Shaping a helical minibinder against a Thermoprotei peroxiredoxin

A surface rich in glycine gives a binder few side chains to grip and leaves polar backbone exposed. This site on a peroxiredoxin from Thermoprotei posed that problem, with a glycine-rich loop, a proline-bearing loop and a short helical patch mixing hydrophobic and charged groups. The structures and outcomes described here were all computed, and experiments might show different effects on binding.

The target sequence was: MPVSRNIKTLKTTSVLVKPATVVTKIRNFTLTQDIPKGIGGEDKGPTPTEVLLASLAGCIGIVMAYHSERFNVDIDELKIDVEGDYDPRGFMGYNVKAGFTEIRARIEIKSNSPRDRVEELVRFVESHCPISDTLTSPTKVSIKYSLK

The starting minibinder, 94 residues long, was: NSKILKELKKLKKEIKKQKGKSSDSREIENLKIIIGHIEKAEDILKNGKGDEKDIQEILSLLLNILMPLLLMMRSNPKLRKFYDKAKKIFDAAQ

Co-folded model of the target and the binder:
């Protein structure tokens, strides 16, 4: 696939604060991730797997908000629930798929706009959500390290 | 008396001893939580139906014992023996 002139690069920087808190700087924002106390963490933020589900919900909501007017849809309320199934043995080093085996999103829309317009908007969101596309199509992931 | 119950009782005793001699408040807190997971697993093994729901809950509790031990080994390598024992129990229960 040829490289587009329109490609943008997003960057985050994360640092580990022991035992398992990861603090991420994103522009002028800070995102904190952790592990629940019940499994050894300090519960200072959601887990990385929870943040992945939240990023899908956020992407759906933002794409919806951006494009609702062009589809002549007036959204009164929008609720997005996302759940995912995974085998935690993968995280523990067992030879099983470590990632989600299924992710399910449920969108609840309160609107007086015509049903066919709302349906068109939802189909557009399904096709143009960057996070959904990243999850459902192969994306190259490269990991390099340096030891000091 | 299952083999798993016997091994859990042994692990719990050793973990209680370690908790008693630790001066690290984070380690003490985590070992207390692990003891709680062991006790829940013991209760299901003693008093449960032995059906699929019970087996799944026991496996989940065993994972919840393993995960904090794995993380704690970074702070106290002596805890590796508890992780190794818990892993053997989990592998046997699968």
């Amino acid at each position: 696939m040829p490289v587009s002139r329109n490609i943008k690069t997003l960057k985050t920087t994360s640092v580990l604060v022991k035992p398992a808190t990861v603090v991420t700087k994103i522009r002028n924002f800070t995102l904190t991730q952790d592990i629940p106390k019940g499994i050894g963490g300090e519960d200072k933020g959601p887990t990385p797997t929870e943040v992945l589900l939240a990023s899908l919900a956020g992407c759906i909501g933002i794409v919806m908000a951006y494009h609702s007017e062009r589809f002549n849809v007036d959204i009164d309320e929008l609720k997005i629930d996302v759940e995912g199934d995974y085998d935690p043995r993968g995280f523990m080093g067992y030879n099983v798929k470590a990632g989600f085996t299924e992710i399910r999103a449920r969108i609840e829309i309160k609107s007086n706009s015509p049903r066919d317009r709302v349906e068109e908007l939802v189909r557009f969101v399904e096709s143009h959500c960057p996070i959904s596309d990243t999850l459902t199509s192969p994306t190259k992931v490269s990991i390099k390290y340096s030891l000091k | 008396n299952s083999k798993i119950l016997k091994e859990l009782k042994k692990l719990k005793k050793e973990i209680k001893k370690q908790k008693g001699k630790s001066s690290d408040s984070r380690e003490i807190e985590n070992l207390k939580i692990i003891i709680g997971h062991i006790e829940k697993a013991e209760d299901i093994l003693k008093n449960g139906k032995g059906d699929e729901k019970d087996i799944q809950e026991i496996l989940s509790l065993l994972l919840n014992i393993l995960m904090p031990l794995l993380l704690m080994m970074r702070s106290n390598p002596k805890l590796r023996k508890f992780y190794d024992k818990a892993k053997k129990i989990f592998d046997a229960a699968q």

The starting design could not be placed on the target with confidence. Each step mutated the best design so far, called the parent sequence, and was judged against it.

Step 1 made P68I/R74Q in the binder's third helix, and the result was superior by the score, becoming the parent sequence. A defined binding mode appeared, with Ile68 lying against target Gly38, Ile39 and Gly40. Gln74 rested on target Lys18 and Pro19 and hydrogen-bonded to the Pro19 backbone. Proline lacks the amide hydrogen that a helix uses for bonding, so its removal plausibly steadied this segment, although the two mutations were not separated.

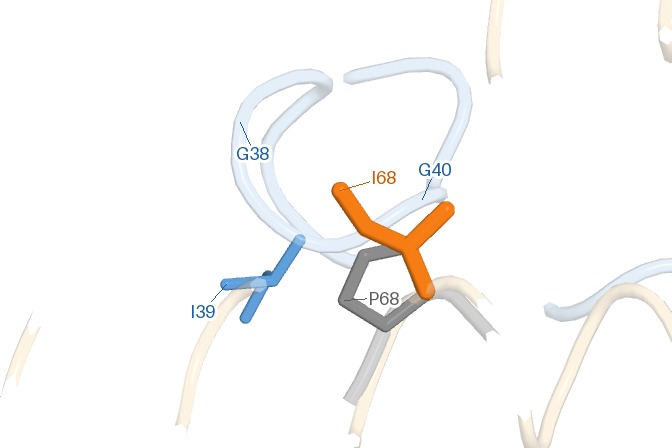
P68I is shown beside target Gly38, Ile39 and Gly40, with the old side chain gray, the new one orange and target residues blue. Only one of the repeated predictions is pictured each time, with dashes for its possible hydrogen bonds; the text goes by what most predictions agree on, which may be fewer bonds.

Step 2, G20A/I58V/L66M/L71I, was also superior and was carried forward. In the third helix, Leu66 had only grazed target Met92 and Tyr94, whereas the flexible Met66 settled against Met92. Ile71 kept leucine's contacts with target Pro19 and Gly40 but not Ala20, and Gln74 drew away from target Lys18. Binder positions 20 and 58, in the first and third helices, had no lasting contact before or after. Closer packing at Met92 may have helped, but the credit belonged to the set.

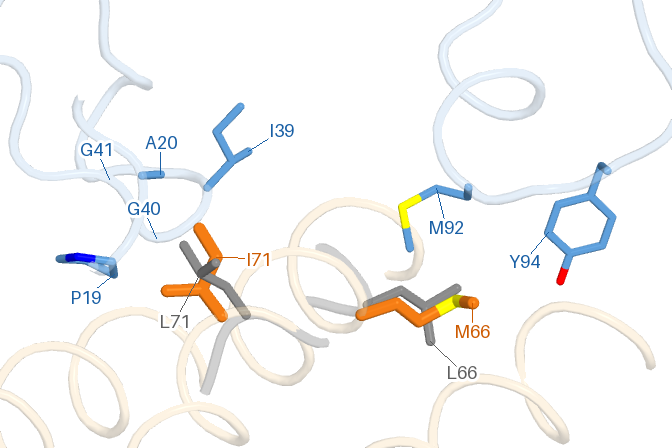
L71I and L66M are shown with target residues including Pro19, Ala20, Gly40, Met92 and Tyr94.

In step 3, R26K/L70Y/Q94N proved inferior by the score and was dropped. Lys26, in the second helix, preserved arginine's salt bridge to target Glu42, and Tyr70 lay on target Met92 as leucine had. At the binder's C-terminus, the shorter Asn94 lost glutamine's hydrogen bond to target Arg89. Binder Leu63 and Met66 also came off Met92, Met66 meeting target Tyr94 instead, and Ile71 left target Pro19. The bulky new tyrosine may have disturbed the packing around it.

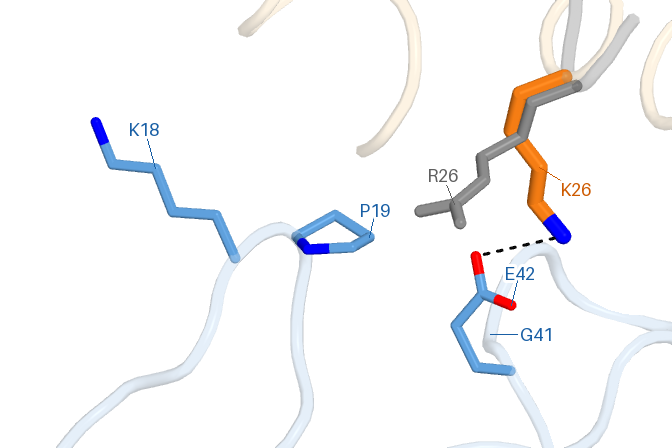
R26K is shown near target Lys18, Pro19, Gly41 and Glu42.

Step 4 introduced N30R/I68V, which scored as superior and gave a new parent sequence. In the second helix, Asn30 had scarcely reached target Gly40, while the longer Arg30 hydrogen-bonded to its backbone, a natural way to hold a residue with no side chain. Val68 stayed on target Ile39 and Gly40 but gave up Gly38. The new bond was an attractive explanation, though neither mutation was tested alone.

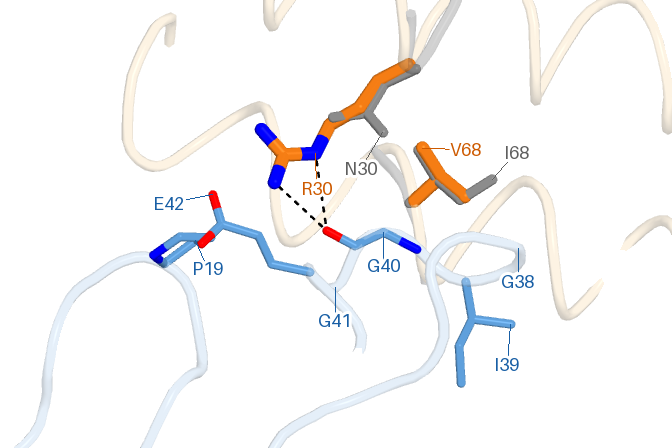
I68V and N30R are shown with target Pro19 and the loop from Gly38 to Glu42.

Step 5, E29D in the second helix, came out about level by the score, so Glu29 stayed. Glutamate had only brushed target Lys37, and the shorter aspartate made no persistent contact. Such a marginal interaction apparently cost little to lose.

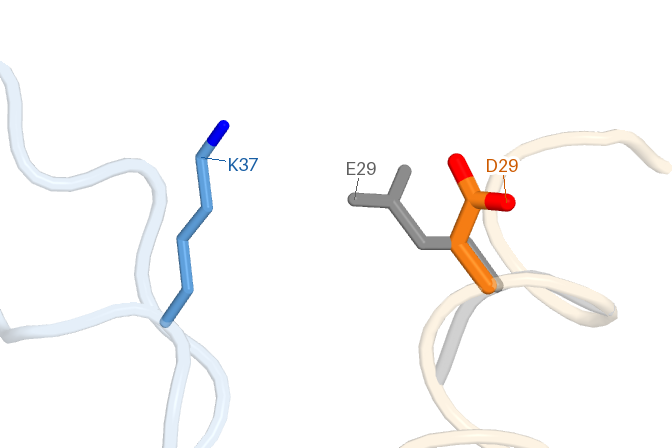
E29D is shown with target Lys37.

The pair in step 6, I71L/Q94N, was inferior and was not kept. Leu71 added target Ala20 to the contacts with Pro19 and Gly40, while Asn94 again traded the hydrogen bond to target Arg89 for a glancing touch. That loss was shared with step 3, which suggested that glutamine's reach mattered, without clearing the leucine.

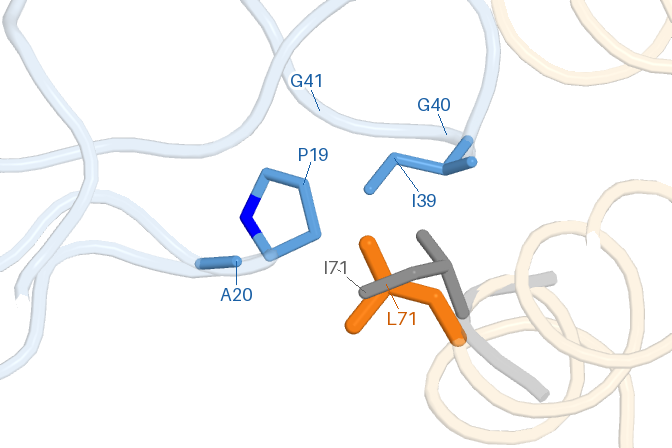
I71L is shown with target Pro19, Ala20, Ile39, Gly40 and Gly41.

Step 7 placed R30Y/I33F in the second helix, and the variant was far inferior by the score. In the parent sequence, which was retained, Arg30 bonded to the target Gly40 backbone and Ile33 sat against target Lys37 and Gly38. With both aromatics present, no reliable binding mode was predicted. The rings may have been too bulky so close to the loop.

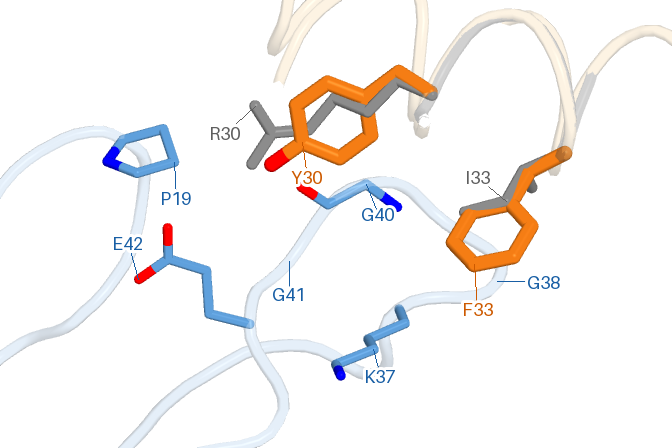
R30Y/I33F is laid onto the earlier design's pose, near target residues including Lys37, Gly38 and Gly40.

Step 8, R26F/R30H, was inferior, leaving the parent sequence unchanged. Binder position 26 exchanged a faint contact with target Glu42 for packing against target Pro19. His30 kept the hydrogen bond to the target Gly40 backbone and also leaned on that residue. These contacts did not explain the decline, though removing positive charge near Glu42 might have contributed.

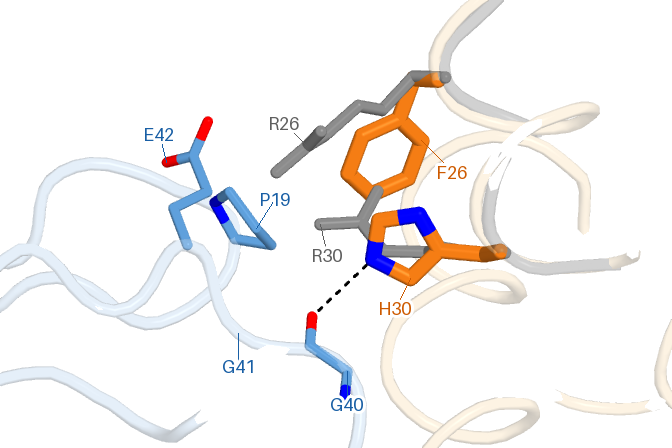
R30H and R26F are shown with target Pro19, Gly40, Gly41 and Glu42.

With E29Q/R30Y/I71L, step 9 was inferior by a wide margin and was discarded. The parent's light touch from Glu29 to target Lys37, its bond from Arg30 to target Gly40 and its Ile71 packing all gave way to an uncertain placement. Both designs carrying Tyr30 had behaved this way, casting suspicion on it, although each carried other mutations.

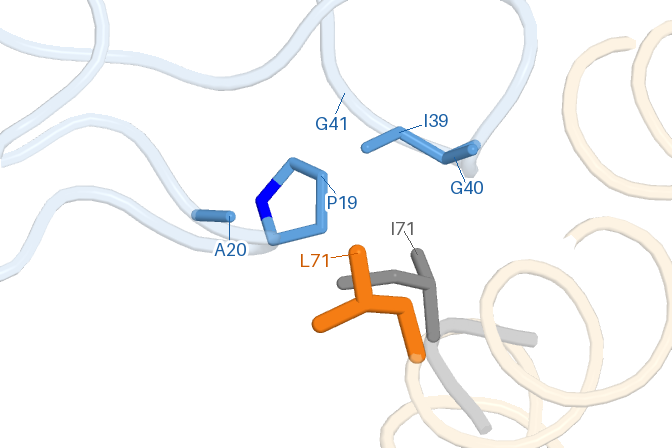
I71L is shown among target Pro19, Ala20 and Ile39 through Gly41.

Step 10 tried R26M/V68P, which was far inferior by the score and was set aside. Arg26 had been only lightly engaged with target Glu42, while Val68 had rested on target Ile39 and Gly40. The variant could not be positioned confidently, just like the starting design, which also had Pro68. A proline distorting the third helix was therefore the likelier cause.

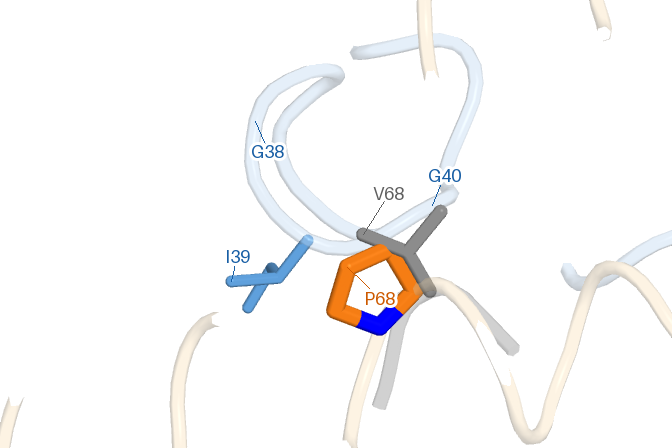
V68P is shown with target Gly38, Ile39 and Gly40.

Step 11, E29D/L63Y/F90Q, was likewise far inferior and went no further. Binder Leu63 had nestled against target Pro88, Arg89 and Met92, and Phe90, in the fourth helix, against target Arg89 and Tyr94. No dependable complex was predicted afterwards. Since E29D alone had been neutral, the damage probably came from crowding at position 63, loss of hydrophobic surface at position 90, or both.

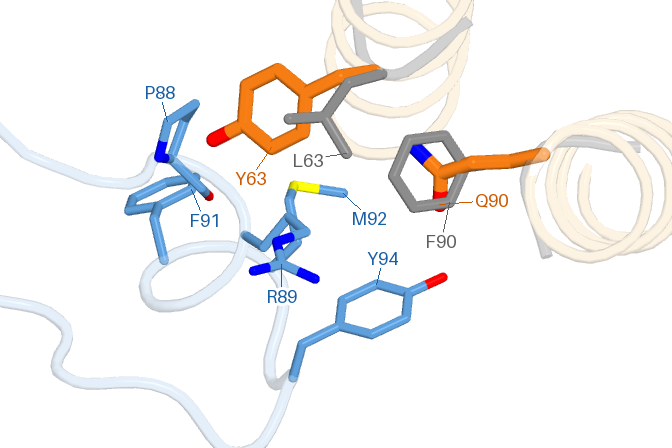
L63Y and F90Q are laid onto the earlier design's pose beside target Pro88, Arg89, Phe91, Met92 and Tyr94.

In step 12, R30K/I71F scored as greatly inferior, and the parent sequence stood. Lys30 still bonded to the target Gly40 backbone, and Phe71 reached target Ala20 as well as Pro19 and Gly40. However, binder Gln74 lost both its packing and its backbone hydrogen bond at Pro19. The larger ring, one helical turn from Gln74, may have propped the helix away from that loop, though the lysine could have shared the blame.

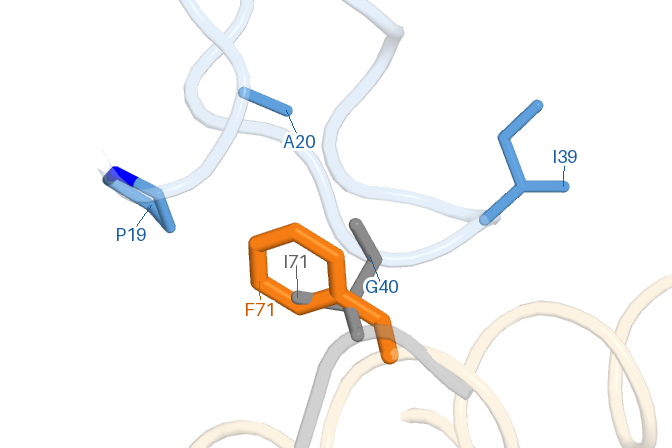
I71F is shown with target Pro19, Ala20, Ile39 and Gly40.

Step 13 made R26K alone, which was superior by the score and was adopted. In this parent sequence Arg26 hardly met target Glu42, whereas Lys26 formed a salt bridge with it. In step 3 the same mutation had come with two others, at a time when arginine already made that bridge. Perhaps the slimmer lysine fitted better once Arg30 stood next to it.

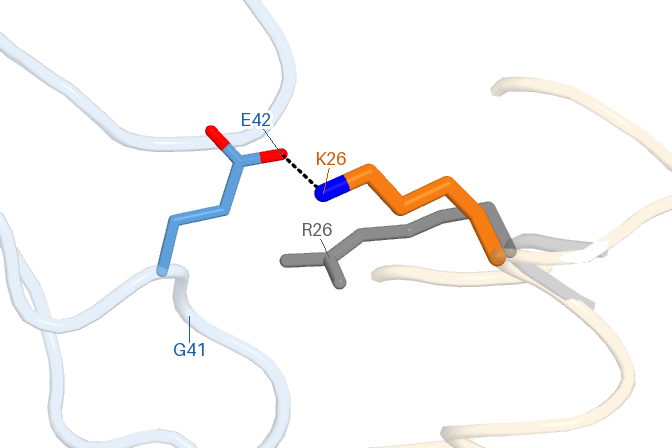
R26K is shown with target Gly41 and Glu42.

Step 14 combined Q18A/K53P/M72L, and this superior variant became the parent sequence. None of these binder positions, 18 in the first helix or 53 and 72 in the third, held a steady contact before or after, so direct contacts did not account for the gain. An effect on the fold was possible, since alanine favors helices and proline is tolerated near a helix's start, where position 53 lay.

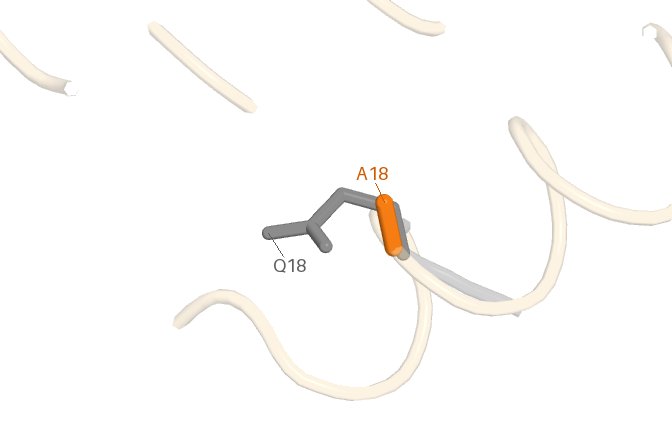
Q18A is shown with no target residue close enough to be drawn.

Step 15, M67G/K87I, was far inferior by the score and was rejected. In the third helix, Met67 had spanned target Ile39, Phe91 and Met92, linking the glycine-rich loop to the helical patch, while Gly67 merely skimmed Ile39 and Met92. Position 87, in the fourth helix, grazed target Tyr94 with either side chain, and binder Asp91 lost its packing on that tyrosine. Glycine probably left a cavity and loosened the helix, although it was not tested alone.

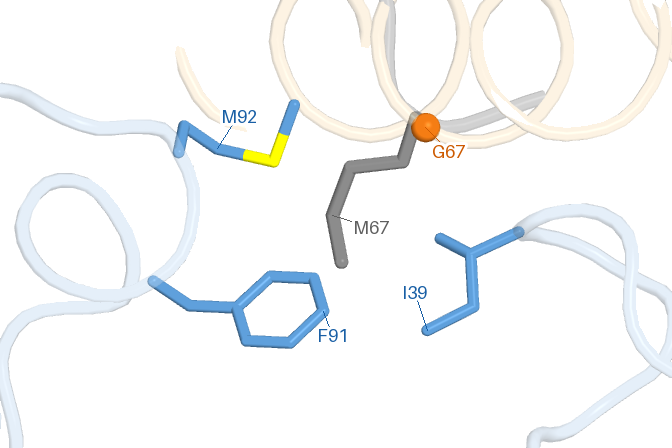
M67G is shown with target Ile39, Phe91 and Met92.

The best design overall came from step 14. It was far superior to the start by the score, had a confidently predicted interface, and carried Q18A/G20A/R26K/N30R/K53P/I58V/L66M/P68V/L71I/M72L/R74Q.

Its sequence was: NSKILKELKKLKKEIKKAKAKSSDSKEIERLKIIIGHIEKAEDILKNGKGDEPDIQEVLSLLLNIMMVLLILMQSNPKLRKFYDKAKKIFDAAQ

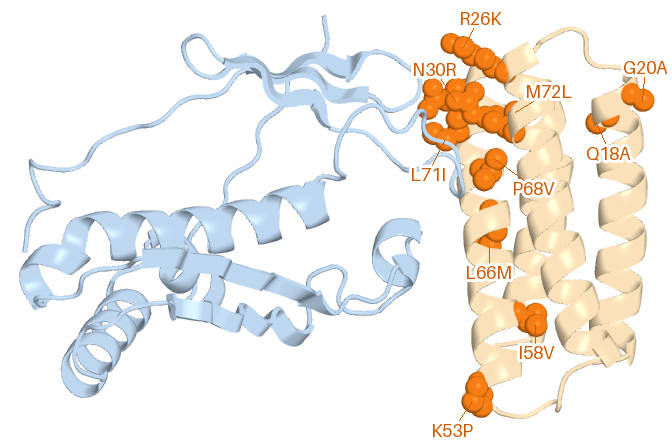
The whole final complex is shown with the target pale blue, the binder pale orange and side chains that differ from the start as orange spheres.

Against this target, the predictions favored a hydrophobic, non-aromatic face on the binder's third helix. Leu63, Met66 and Leu70 gathered around target Met92, Met67 bridged from there to target Ile39, and the compact Val68 and Ile71 covered target Ile39, Gly40 and Pro19, with Asn64 also against Ile39. Binder Phe90 extended this surface over target Arg89 and Tyr94.

Around that face, they favored polar side chains long enough to reach exposed backbone or a matching partner. Binder Arg30, His37 and Gln74 bonded to the backbone of target Gly40, Gly38 and Pro19, respectively. In the final model, Lys26 and Arg30 formed salt bridges with target Glu42, and Glu29 with target Lys37, against which Ile33 also lay. Binder Asp91 and Gln94 hydrogen-bonded to target Tyr94 and Arg89, respectively.

The predictions disfavored designs with proline at binder position 68, glycine at 67, asparagine at 94, glutamine at 90, or aromatic rings at 26, 30, 33, 63, 70 or 71. Each of those warnings came from combined mutations, so they applied more firmly to the combinations than to any single residue.